A phenylalanine set in a loop beside two acidic residues is the most distinctive feature of this site on the ribosome maturation factor RimM from Prosthecochloris aestuarii. The starting design, a 79-residue minibinder, laid its extended N-terminal segment against this residue and brought two helices against neighboring loops and strands. All complex structures were predicted, and every effect on binding was inferred from those models rather than measured.

Target sequence: MNKLLYLAGRILKPKGLKGELKVLPETDFPESFLQRKLLLVGATEQSAVERRVAGATLQNGFVLLRFYGIDSREDAESIVGERIYITEDDLIPLPPDTAYIHDLVGLRVLDEDCREIGVIRDVLKLPAHEVYEIAAGDKIVLVPAIEEFVVETDLEKGEMTIRRFDEFL

Starting binder sequence: GYFAGNGEIPNFKAMTRAELLAHLRQLRRDLAGLKRERAAYRRIAGRESEAQAERARKVEMLINFLPGMIRFLPDYIAR

The two are predicted to dock like this:
Amino acid sequence: MNKLLYLAGRILKPKGLKGELKVLPETDFPESFLQRKLLLVGATEQSAVERRVAGATLQNGFVLLRFYGIDSREDAESIVGERIYITEDDLIPLPPDTAYIHDLVGLRVLDEDCREIGVIRDVLKLPAHEVYEIAAGDKIVLVPAIEEFVVETDLEKGEMTIRRFDEFL
Amino acid sequence: GYFAGNGEIPNFKAMTRAELLAHLRQLRRDLAGLKRERAAYRRIAGRESEAQAERARKVEMLINFLPGMIRFLPDYIAR
């Protein structure tokens, strides 16, 4: 059984002459690159192979990354455009009241009478609070992630209970 | 990619007046930022990638949504 893979970054271009790579992080946790010894690298999830990390630093919103065996600019050029993945086991544990957005997408939305009213289609981040995009029949509805409307989120059952949903129709 | 949610969601009834005012200011900043983003997408209309088009639709939805929140919050502040 193959583990789920998560996109962690994209290799943009070589940096310098000694095999360093400029990487665009695809995560809220780019500092996690500094602690990893192994990454999966490939053009696709299916072609990704394990590579050993020789070094990593953060630089102006990018990761400057080096792999063992990639020791020249020419070596680095051979993997430009490839993607970097991690497994689900490598996801950073979150605080108890926090979830990954990918775990919220797909939750069944119930009203307080346990009637199914929709499914979380997306979670839209804003600095003030998140907004849940809910597919309700043939409509798309936005509900703010605040306690006045979000009663409970149960990741184990795959459910979210929302009150006063009709106010957002 | 992989991204964390914001964590504990706001409870307006439990927030102080100062916290509610700060939240209202943030909502106004969020709306202004979204309007600037929409203007940028309008300048490239017809030339956008699929990903840009998807984000532009989400931006439009949020711009239509946030004024309701901005009008809703003062009721909590006035109490």
């Amino acid at each position: 059984m193959n583990k789920l893979l998560y996109l962690a970054g994209r290799i943009l271009k070589p940096k310098g002459l000694k095999g360093e790579l400029k990487v665009l992080p695809e995560t809220d946790f780019p500092e996690s690159f500094l602690q990893r010894k192994l990454l999966l690298v490939g053009a696709t999830e299916q072609s990704a192979v394990e590579r050993r990390v020789a070094g990593a630093t953060l630089q102006n919103g990018f990761v400057l990354l080096r792999f063992y065996g990639i020791d020249s600019r020419e070596d680095a050029e051979s993997i430009v455009g490839e993607r970097i993945y991690i497994t689900e086991d490598d996801l950073i544990p979150l605080p108890p009241d926090t979830a990954y957005i990918h775990d919220l997408v797909g939750l069944r939305v119930l009203d307080e009478d346990c009637r199914e009213i929709g499914v979380i289609r997306d979670v839209l981040k804003l600095p003030a609070h998140e907004v849940y995009e809910i597919a309700a029949g043939d409509k798309i509805v936005l509900v703010p992630a605040i306690e006045e409307f979000v009663v409970e989120t149960d990741l184990e059952k795959g459910e979210m209970t929302i009150r006063r949903f009709d106010e957002f129709l | 990619g992989y991204f964390a949610g914001n964590g504990e969601i706001p409870n307006f009834k439990a927030m102080t007046r100062a916290e509610l005012l700060a939240h209202l200011r943030q909502l106004r900043r969020d709306l202004a930022g979204l309007k600037r983003e929409r203007a940028a997408y309008r300048r490239i209309a017809g030339r956008e990638s699929e990903a840009q088009a998807e984000r532009a639709r989400k931006v439009e939805m949020l711009i239509n949504f946030l004024p309701g929140m901005i009008r809703f919050l003062p009721d909590y502040i006035a109490r």

Each mutant carried substitutions in the binder and was compared with the current lead, initially the starting design.

## Mutant 1: position 58

Lys58→Gln left computed binding essentially unchanged and was not kept. In the binder's second helix, the lysine had formed salt bridges with target Asp122 and Glu133 while lying near the like-charged Arg121. Glutamine hydrogen-bonded to both acids and still touched Leu124, so a neutral polar group apparently sufficed.

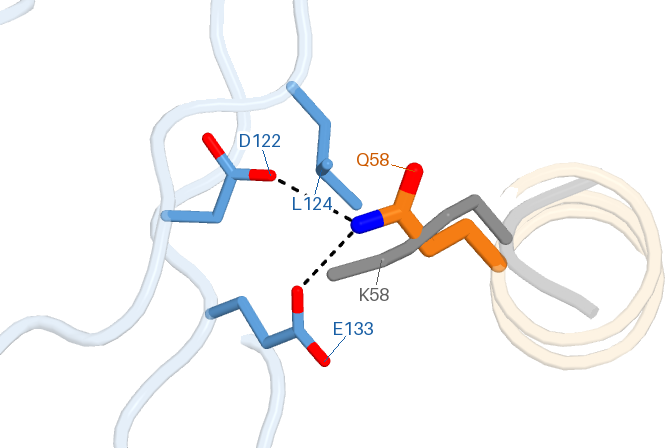
Lys58→Gln beside target Asp122, Leu124 and Glu133, with the old side chain gray, the new one orange and target residues blue. Here and below, any dashes link polar atoms that lie close in one sampled model; the discussion ignores those that don't recur across predictions.

## Mutant 2: positions 10, 27, 34 and 69

Pro10→Met, Leu27→Ile, Leu34→His and Met69→Phe together made a much poorer predicted binder. Binder Leu34 in the first helix had rested against target Leu126, which histidine hardly reached. Binder Leu66 also left Leu126, and Asp30 lost its hydrogen bond to the backbone of target Ala128. A loosened hold on this loop may have outweighed the new contacts of binder Met10 and Phe69, although no single substitution could be blamed.

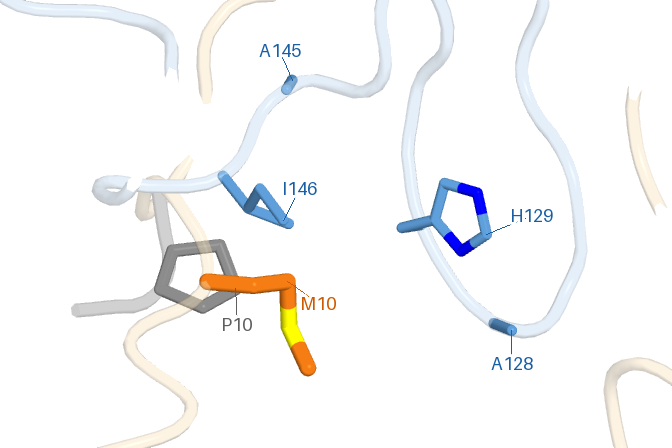
Pro10→Met near target Ala128, His129, Ala145 and Ile146.

## Mutant 3: positions 5, 9, 51 and 72

With Gly5→Val, Ile9→Pro, Ala51→Glu and Phe72→Arg, computed binding went up, and this mutant became the current lead. In the binder's short strand, valine preserved the backbone pairing with target Ala99 and added side-chain contact with Thr98, Ala99 and Glu130. Proline touched only target Ile146, a narrower footprint than isoleucine's. In the second helix, Glu51 formed a salt bridge with target Arg10, while Arg72 exchanged contact with target Phe149 for a salt bridge with Glu167, near the like-charged Arg164. Added packing and charge pairing could both have contributed.

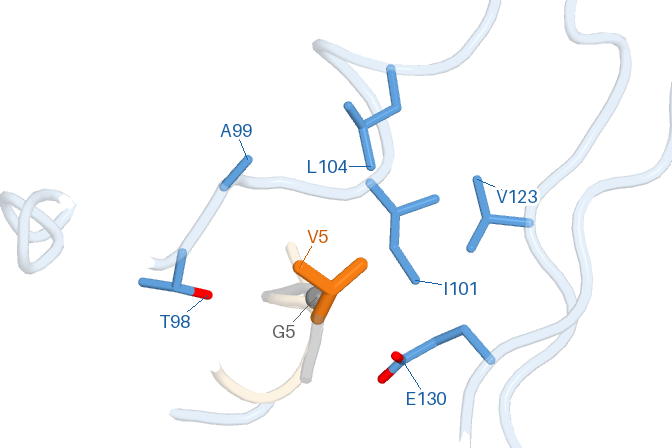
Gly5→Val among target Thr98, Ala99, Ile101, Leu104, Val123 and Glu130.

## Mutant 4: position 4

Ala4→Asp lowered computed binding. This strand alanine had sat against target Phe29 and Leu94, its backbone hydrogen-bonded to Asp28 and Lys125. Aspartate held no stable contact, the binder shifted, and its Tyr2 lost several interactions. A carboxylate was probably ill suited to a nonpolar spot bordered by another acid.

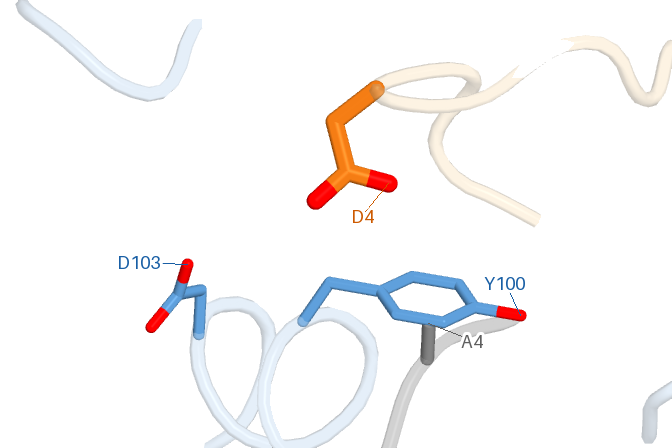
Ala4→Asp near target Tyr100 and Asp103, with the old binder superimposed on the new pose.

## Mutant 5: position 26

Gln26→Trp gave a poorer predicted binder. From the first helix, glutamine had touched target Pro127 and Ala128, whereas tryptophan reached only Ala128. Binder Leu34 also lost target Leu126, suggesting that the bulky ring disturbed the seating of the helix on this loop.

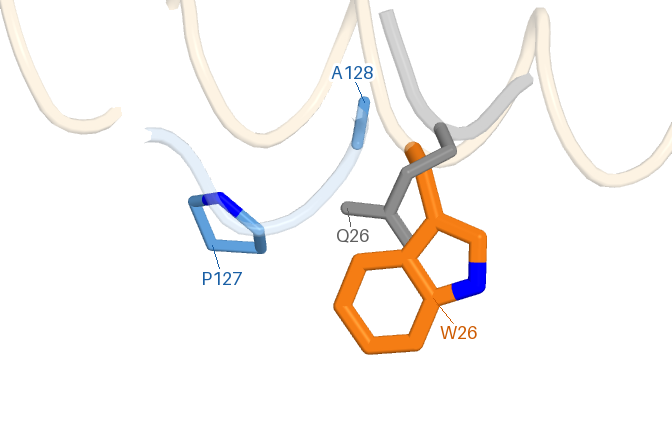
Gln26→Trp beside target Pro127 and Ala128.

## Mutant 6: position 4

After Ala4→Val, computed binding stayed about level, and the current lead was retained. Valine preserved alanine's backbone hydrogen bonds and nonpolar contacts, and extended to target Thr98, Ala99 and Tyr100. The position thus accepted a slightly larger hydrophobe without evident benefit, consistent with charge having been the difficulty for aspartate.

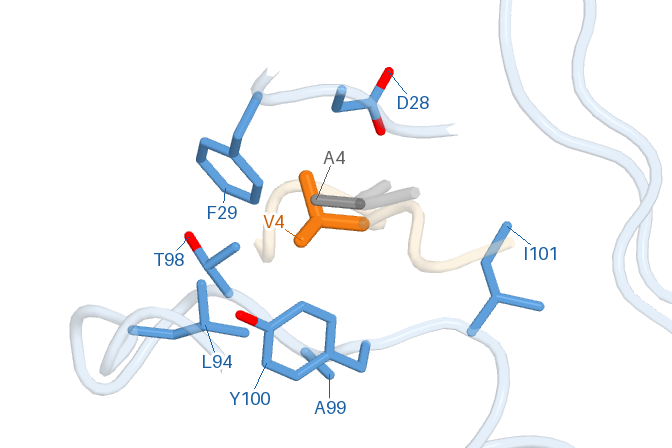
Ala4→Val among target Asp28, Phe29, Leu94, Thr98, Ala99 and Tyr100.

## Mutant 7: position 51

Glu51→Gln made little difference to computed binding and was set aside. The salt bridge to target Arg10 disappeared, and glutamine found no lasting partner. That ion pair was therefore unlikely to have been the main source of the gain in mutant 3.

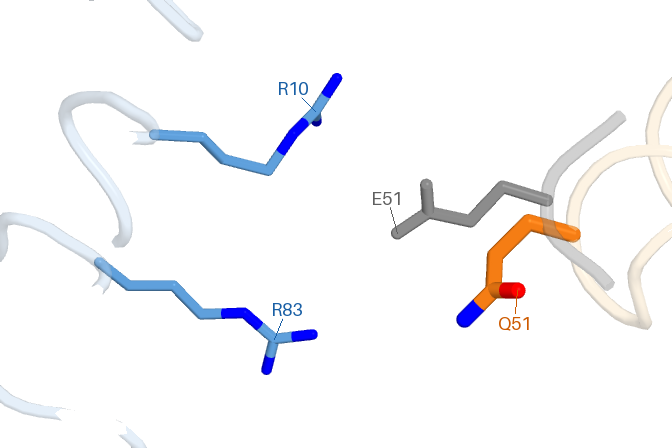
Glu51→Gln near target Arg10 and Arg83.

## Mutant 8: positions 12, 61, 62 and 72

Computed binding for the combination of Phe12→Tyr, Met61→Trp, Leu62→Val and Arg72→Glu went down sharply. In the second helix, Leu62 had nestled against target Leu124, Leu126 and Val131, whereas the shorter valine only grazed this patch. Binder Trp61 traded target Glu133 for Ile140, and Glu72 lost the Glu167 salt bridge and approached the like-charged Glu148. Binder Tyr12 still touched target Ile146. Poorer hydrophobic filling and charge repulsion were both plausible causes.

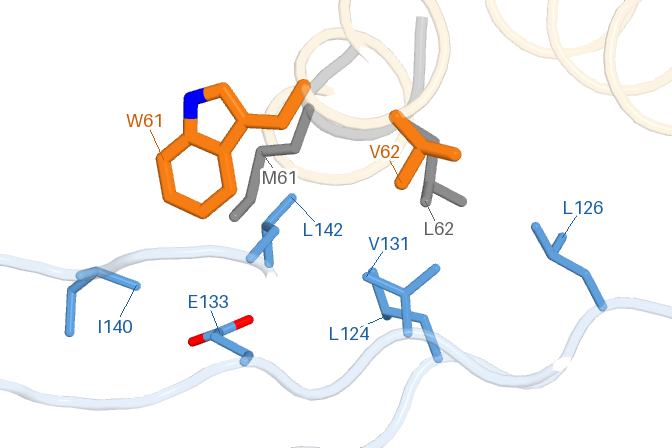
Met61→Trp and Leu62→Val facing target Leu124, Leu126, Val131, Glu133, Ile140 and Leu142.

## Mutant 9: position 12

Phe12→Gln alone produced a far poorer predicted binder. Both side chains touched target Ile146, so local contacts did not explain the loss. Further away, binder Pro10 left target His129, and Tyr2 lost its hydrogen bonds to target Ser32 and Arg36. The phenyl ring may have helped to organize the binder's N-terminal segment.

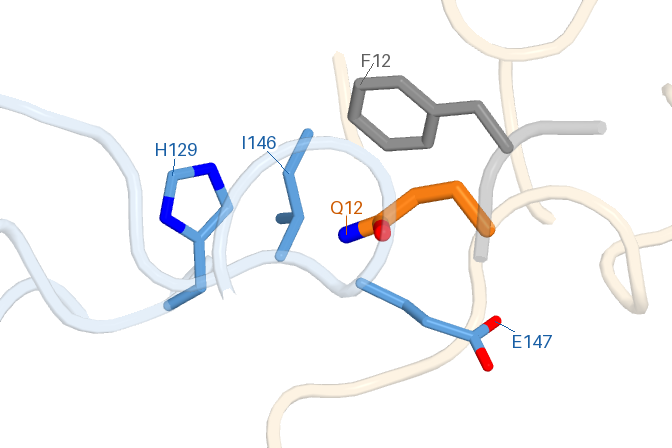
Phe12→Gln near target His129, Ile146 and Glu147.

## Mutant 10: position 9

Pro9→His was roughly neutral for computed binding and was not adopted. Where proline had met only target Ile146, histidine also touched Ala145, Glu147 and Val150 and hydrogen-bonded to Tyr132. Broader contact from this loop position brought no evident advantage, perhaps because proline's rigidity was of similar value.

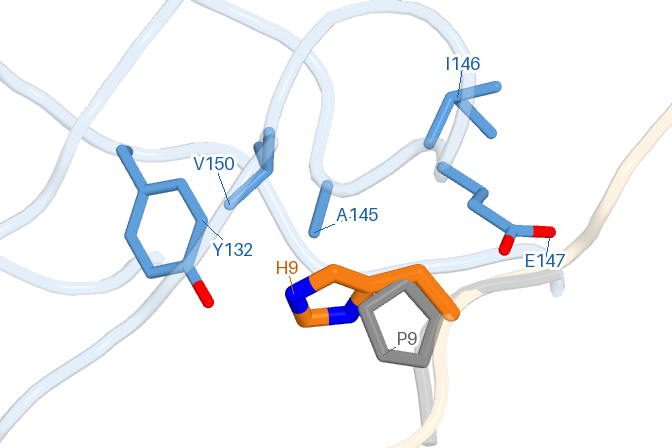
Pro9→His beside target Tyr132, Ala145, Ile146, Glu147 and Val150.

## Mutant 11: positions 2, 3, 12 and 58

When Tyr2→Met, Phe3→Tyr, Phe12→Tyr and Lys58→Pro were combined, computed binding went down. Methionine retained the backbone bonds of binder Tyr2 but lost its contacts with target Phe29 and Tyr100 and its hydrogen bonds to Ser32 and Arg36. Proline gave up both of lysine's salt bridges and may have strained the second helix. Binder Tyr3 added hydrogen bonds to target Glu26 and Thr27, and Tyr12 remained on target Ile146. Positions 2 and 58 were the likeliest causes, though neither was isolated.

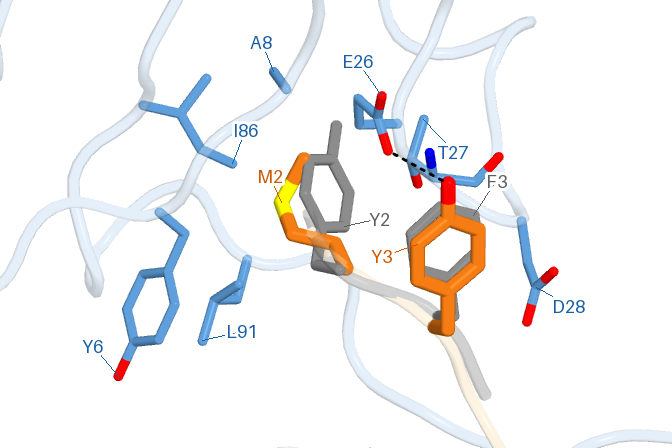
Tyr2→Met and Phe3→Tyr among target Tyr6, Ala8, Glu26, Thr27, Asp28, Ile86 and Leu91.

## Mutant 12: position 13

Lys13→Leu had no appreciable effect on computed binding, and the current lead stood. The lysine had only brushed target Glu148, and leucine made no persistent contact, as expected for a loop position at the edge of the interface.

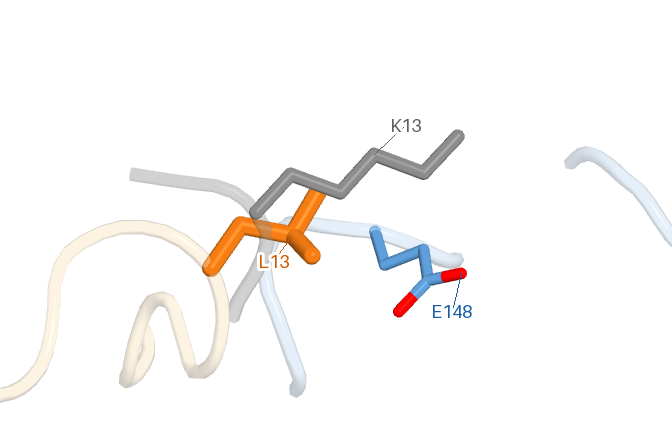
Lys13→Leu near target Glu148.

## Mutant 13: positions 2, 8, 13 and 34

The mutant bearing Tyr2→Ser, Glu8→Asn, Lys13→Asn and Leu34→Thr was a much poorer predicted binder. It could not be placed reliably on the target, so its contacts were uncertain. Binder Glu8 and Lys13 had been peripheral, but Tyr2 had lain among target Tyr6, Phe29, Ile86, Leu91 and Tyr100, and Leu34 had covered target Leu126. Small polar replacements at these two positions probably removed important nonpolar packing.

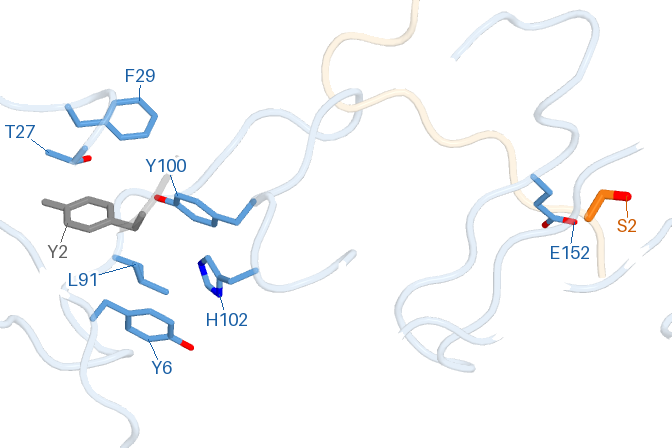
Tyr2→Ser, superimposed on the earlier design's pose, among target Tyr6, Thr27, Phe29, Leu91 and Tyr100.

## Mutant 14: position 7

Gly7→Met gave a better predicted binder, which became the current lead. Glycine, in the loop after the binder's strand, had scarcely met target Asp97. Methionine formed a backbone hydrogen bond with that residue and lay against Thr98, Ala99, Thr153 and Leu155. Its flexible nonpolar side chain appeared to fill an unused surface while its backbone extended the strand pairing. Elsewhere, binder Glu51 gained a salt bridge with target Arg83, and Arg72 lost the one with target Glu167.

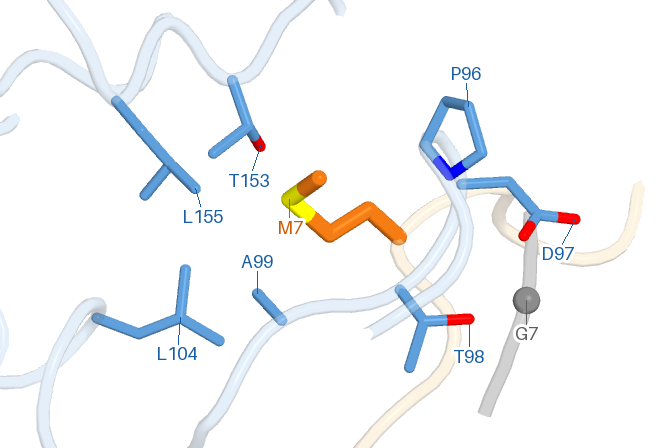
Gly7→Met near target Asp97, Thr98, Ala99, Thr153 and Leu155, with the old binder superimposed on the new pose.

## Mutant 15: position 3

With Phe3→Tyr, computed binding held steady, and the substitution was not carried forward. Either ring lay along target Glu26, Thr27 and Asp28, with the backbone paired to Ile101. Tyrosine's extra hydrogen bonds to Glu26 and Thr27 may merely have replaced bonds to water. This substitution was thus an unlikely cause of the decline in mutant 11.

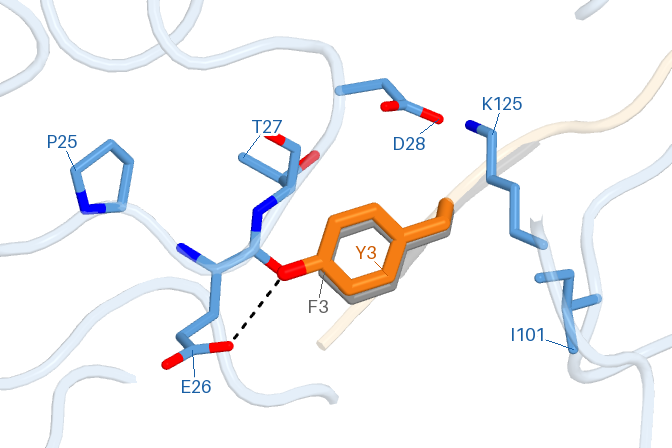
Phe3→Tyr beside target Glu26, Thr27, Asp28, Ile101 and Lys125.

## Mutant 16: positions 1, 8, 30 and 72

Gly1→Ala, Glu8→Phe, Asp30→Glu and Arg72→Tyr jointly drove computed binding far down. From the first helix, Asp30 had touched target Leu126 and Pro127 and hydrogen-bonded to the Ala128 backbone, whereas the longer glutamate kept only Pro127. Binder Arg72 had by now paired with target Glu148 and touched Phe149, and tyrosine did neither. Binder Ala1 gained a backbone bond to target Leu7, and Phe8 stayed on target Asp97. The lost polar contacts offered a likely, though unproven, explanation.

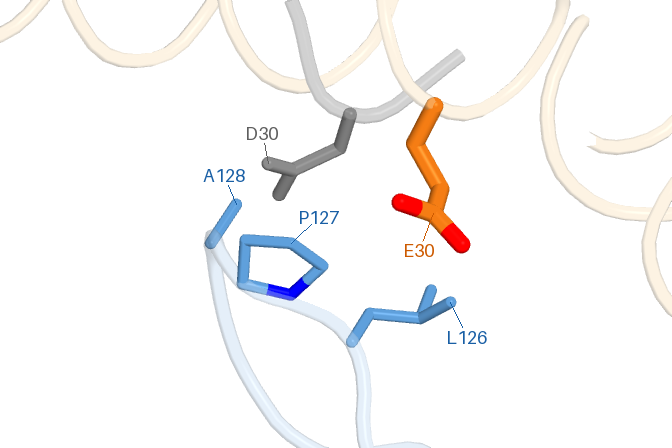
Asp30→Glu beside target Leu126, Pro127 and Ala128.

## Mutant 17: positions 3, 27, 51 and 66

Phe3→Ser, Leu27→Met, Glu51→Asp and Leu66→Glu yielded a poorer predicted binder. Serine hydrogen-bonded to target Asp28 but gave up the ring's packing along that loop. Binder Met27 and Glu66 met target His129, whereas the leucines had covered Ala128 and Leu126, respectively. Binder Asp51 retained target Arg10 but lost Arg83, probably a minor matter given mutant 7. The decline more plausibly reflected lost hydrophobic contact.

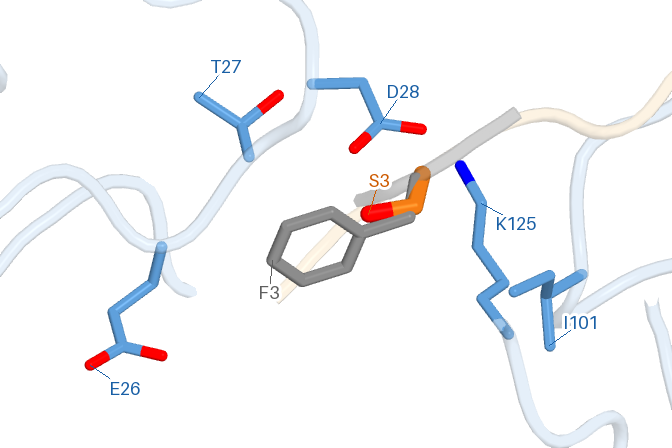
Phe3→Ser near target Glu26, Thr27, Asp28, Ile101 and Lys125.

## The resulting design and its interface

The best design was mutant 14, which carried Gly5→Val, Gly7→Met, Ile9→Pro, Ala51→Glu and Phe72→Arg. It was a better predicted binder than the starting design, and its interface was modelled with confidence.

Final binder sequence: GYFAVNMEPPNFKAMTRAELLAHLRQLRRDLAGLKRERAAYRRIAGRESEEQAERARKVEMLINFLPGMIRRLPDYIAR

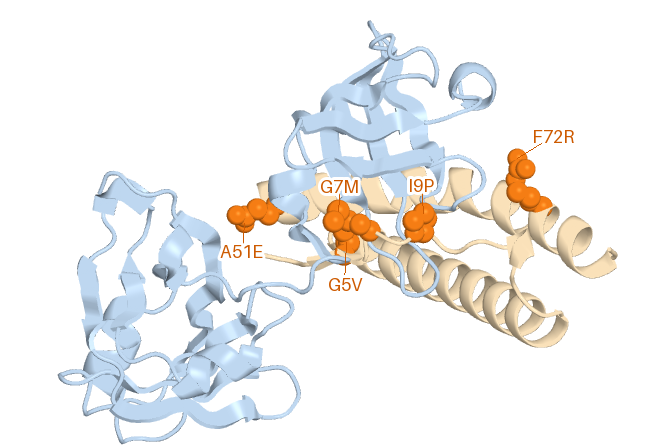
The final complex, with the target pale blue, the binder pale orange and side chains that differ from the starting design shown as orange spheres.

The predictions favored an N-terminal segment that combined backbone pairing with nonpolar packing. This meant tyrosine at binder position 2, near target Phe29 and Tyr100, an aromatic ring at 3, alanine or valine at 4, valine at 5, and methionine at 7, reaching target Thr153 and Leu155. Phenylalanine at binder position 12 was also preferred, for reasons its contacts left unclear.

On the helices, the models favored leucines at binder positions 34, 62 and 66 around target Leu126, Asp30 bonded to the target Ala128 backbone, and arginine at 72 near target Glu148. These preferences, like those at 2 and 5, rested on combined substitutions and were less certain. Binder positions 9, 13, 51 and 58 each tolerated a different side chain, and additional hydrogen bonds alone brought no predicted gain. The clearest features to avoid were an acid at position 4, glutamine at 12 and tryptophan at 26, followed more tentatively by shortened or polar replacements for the binder's hydrophobic anchors.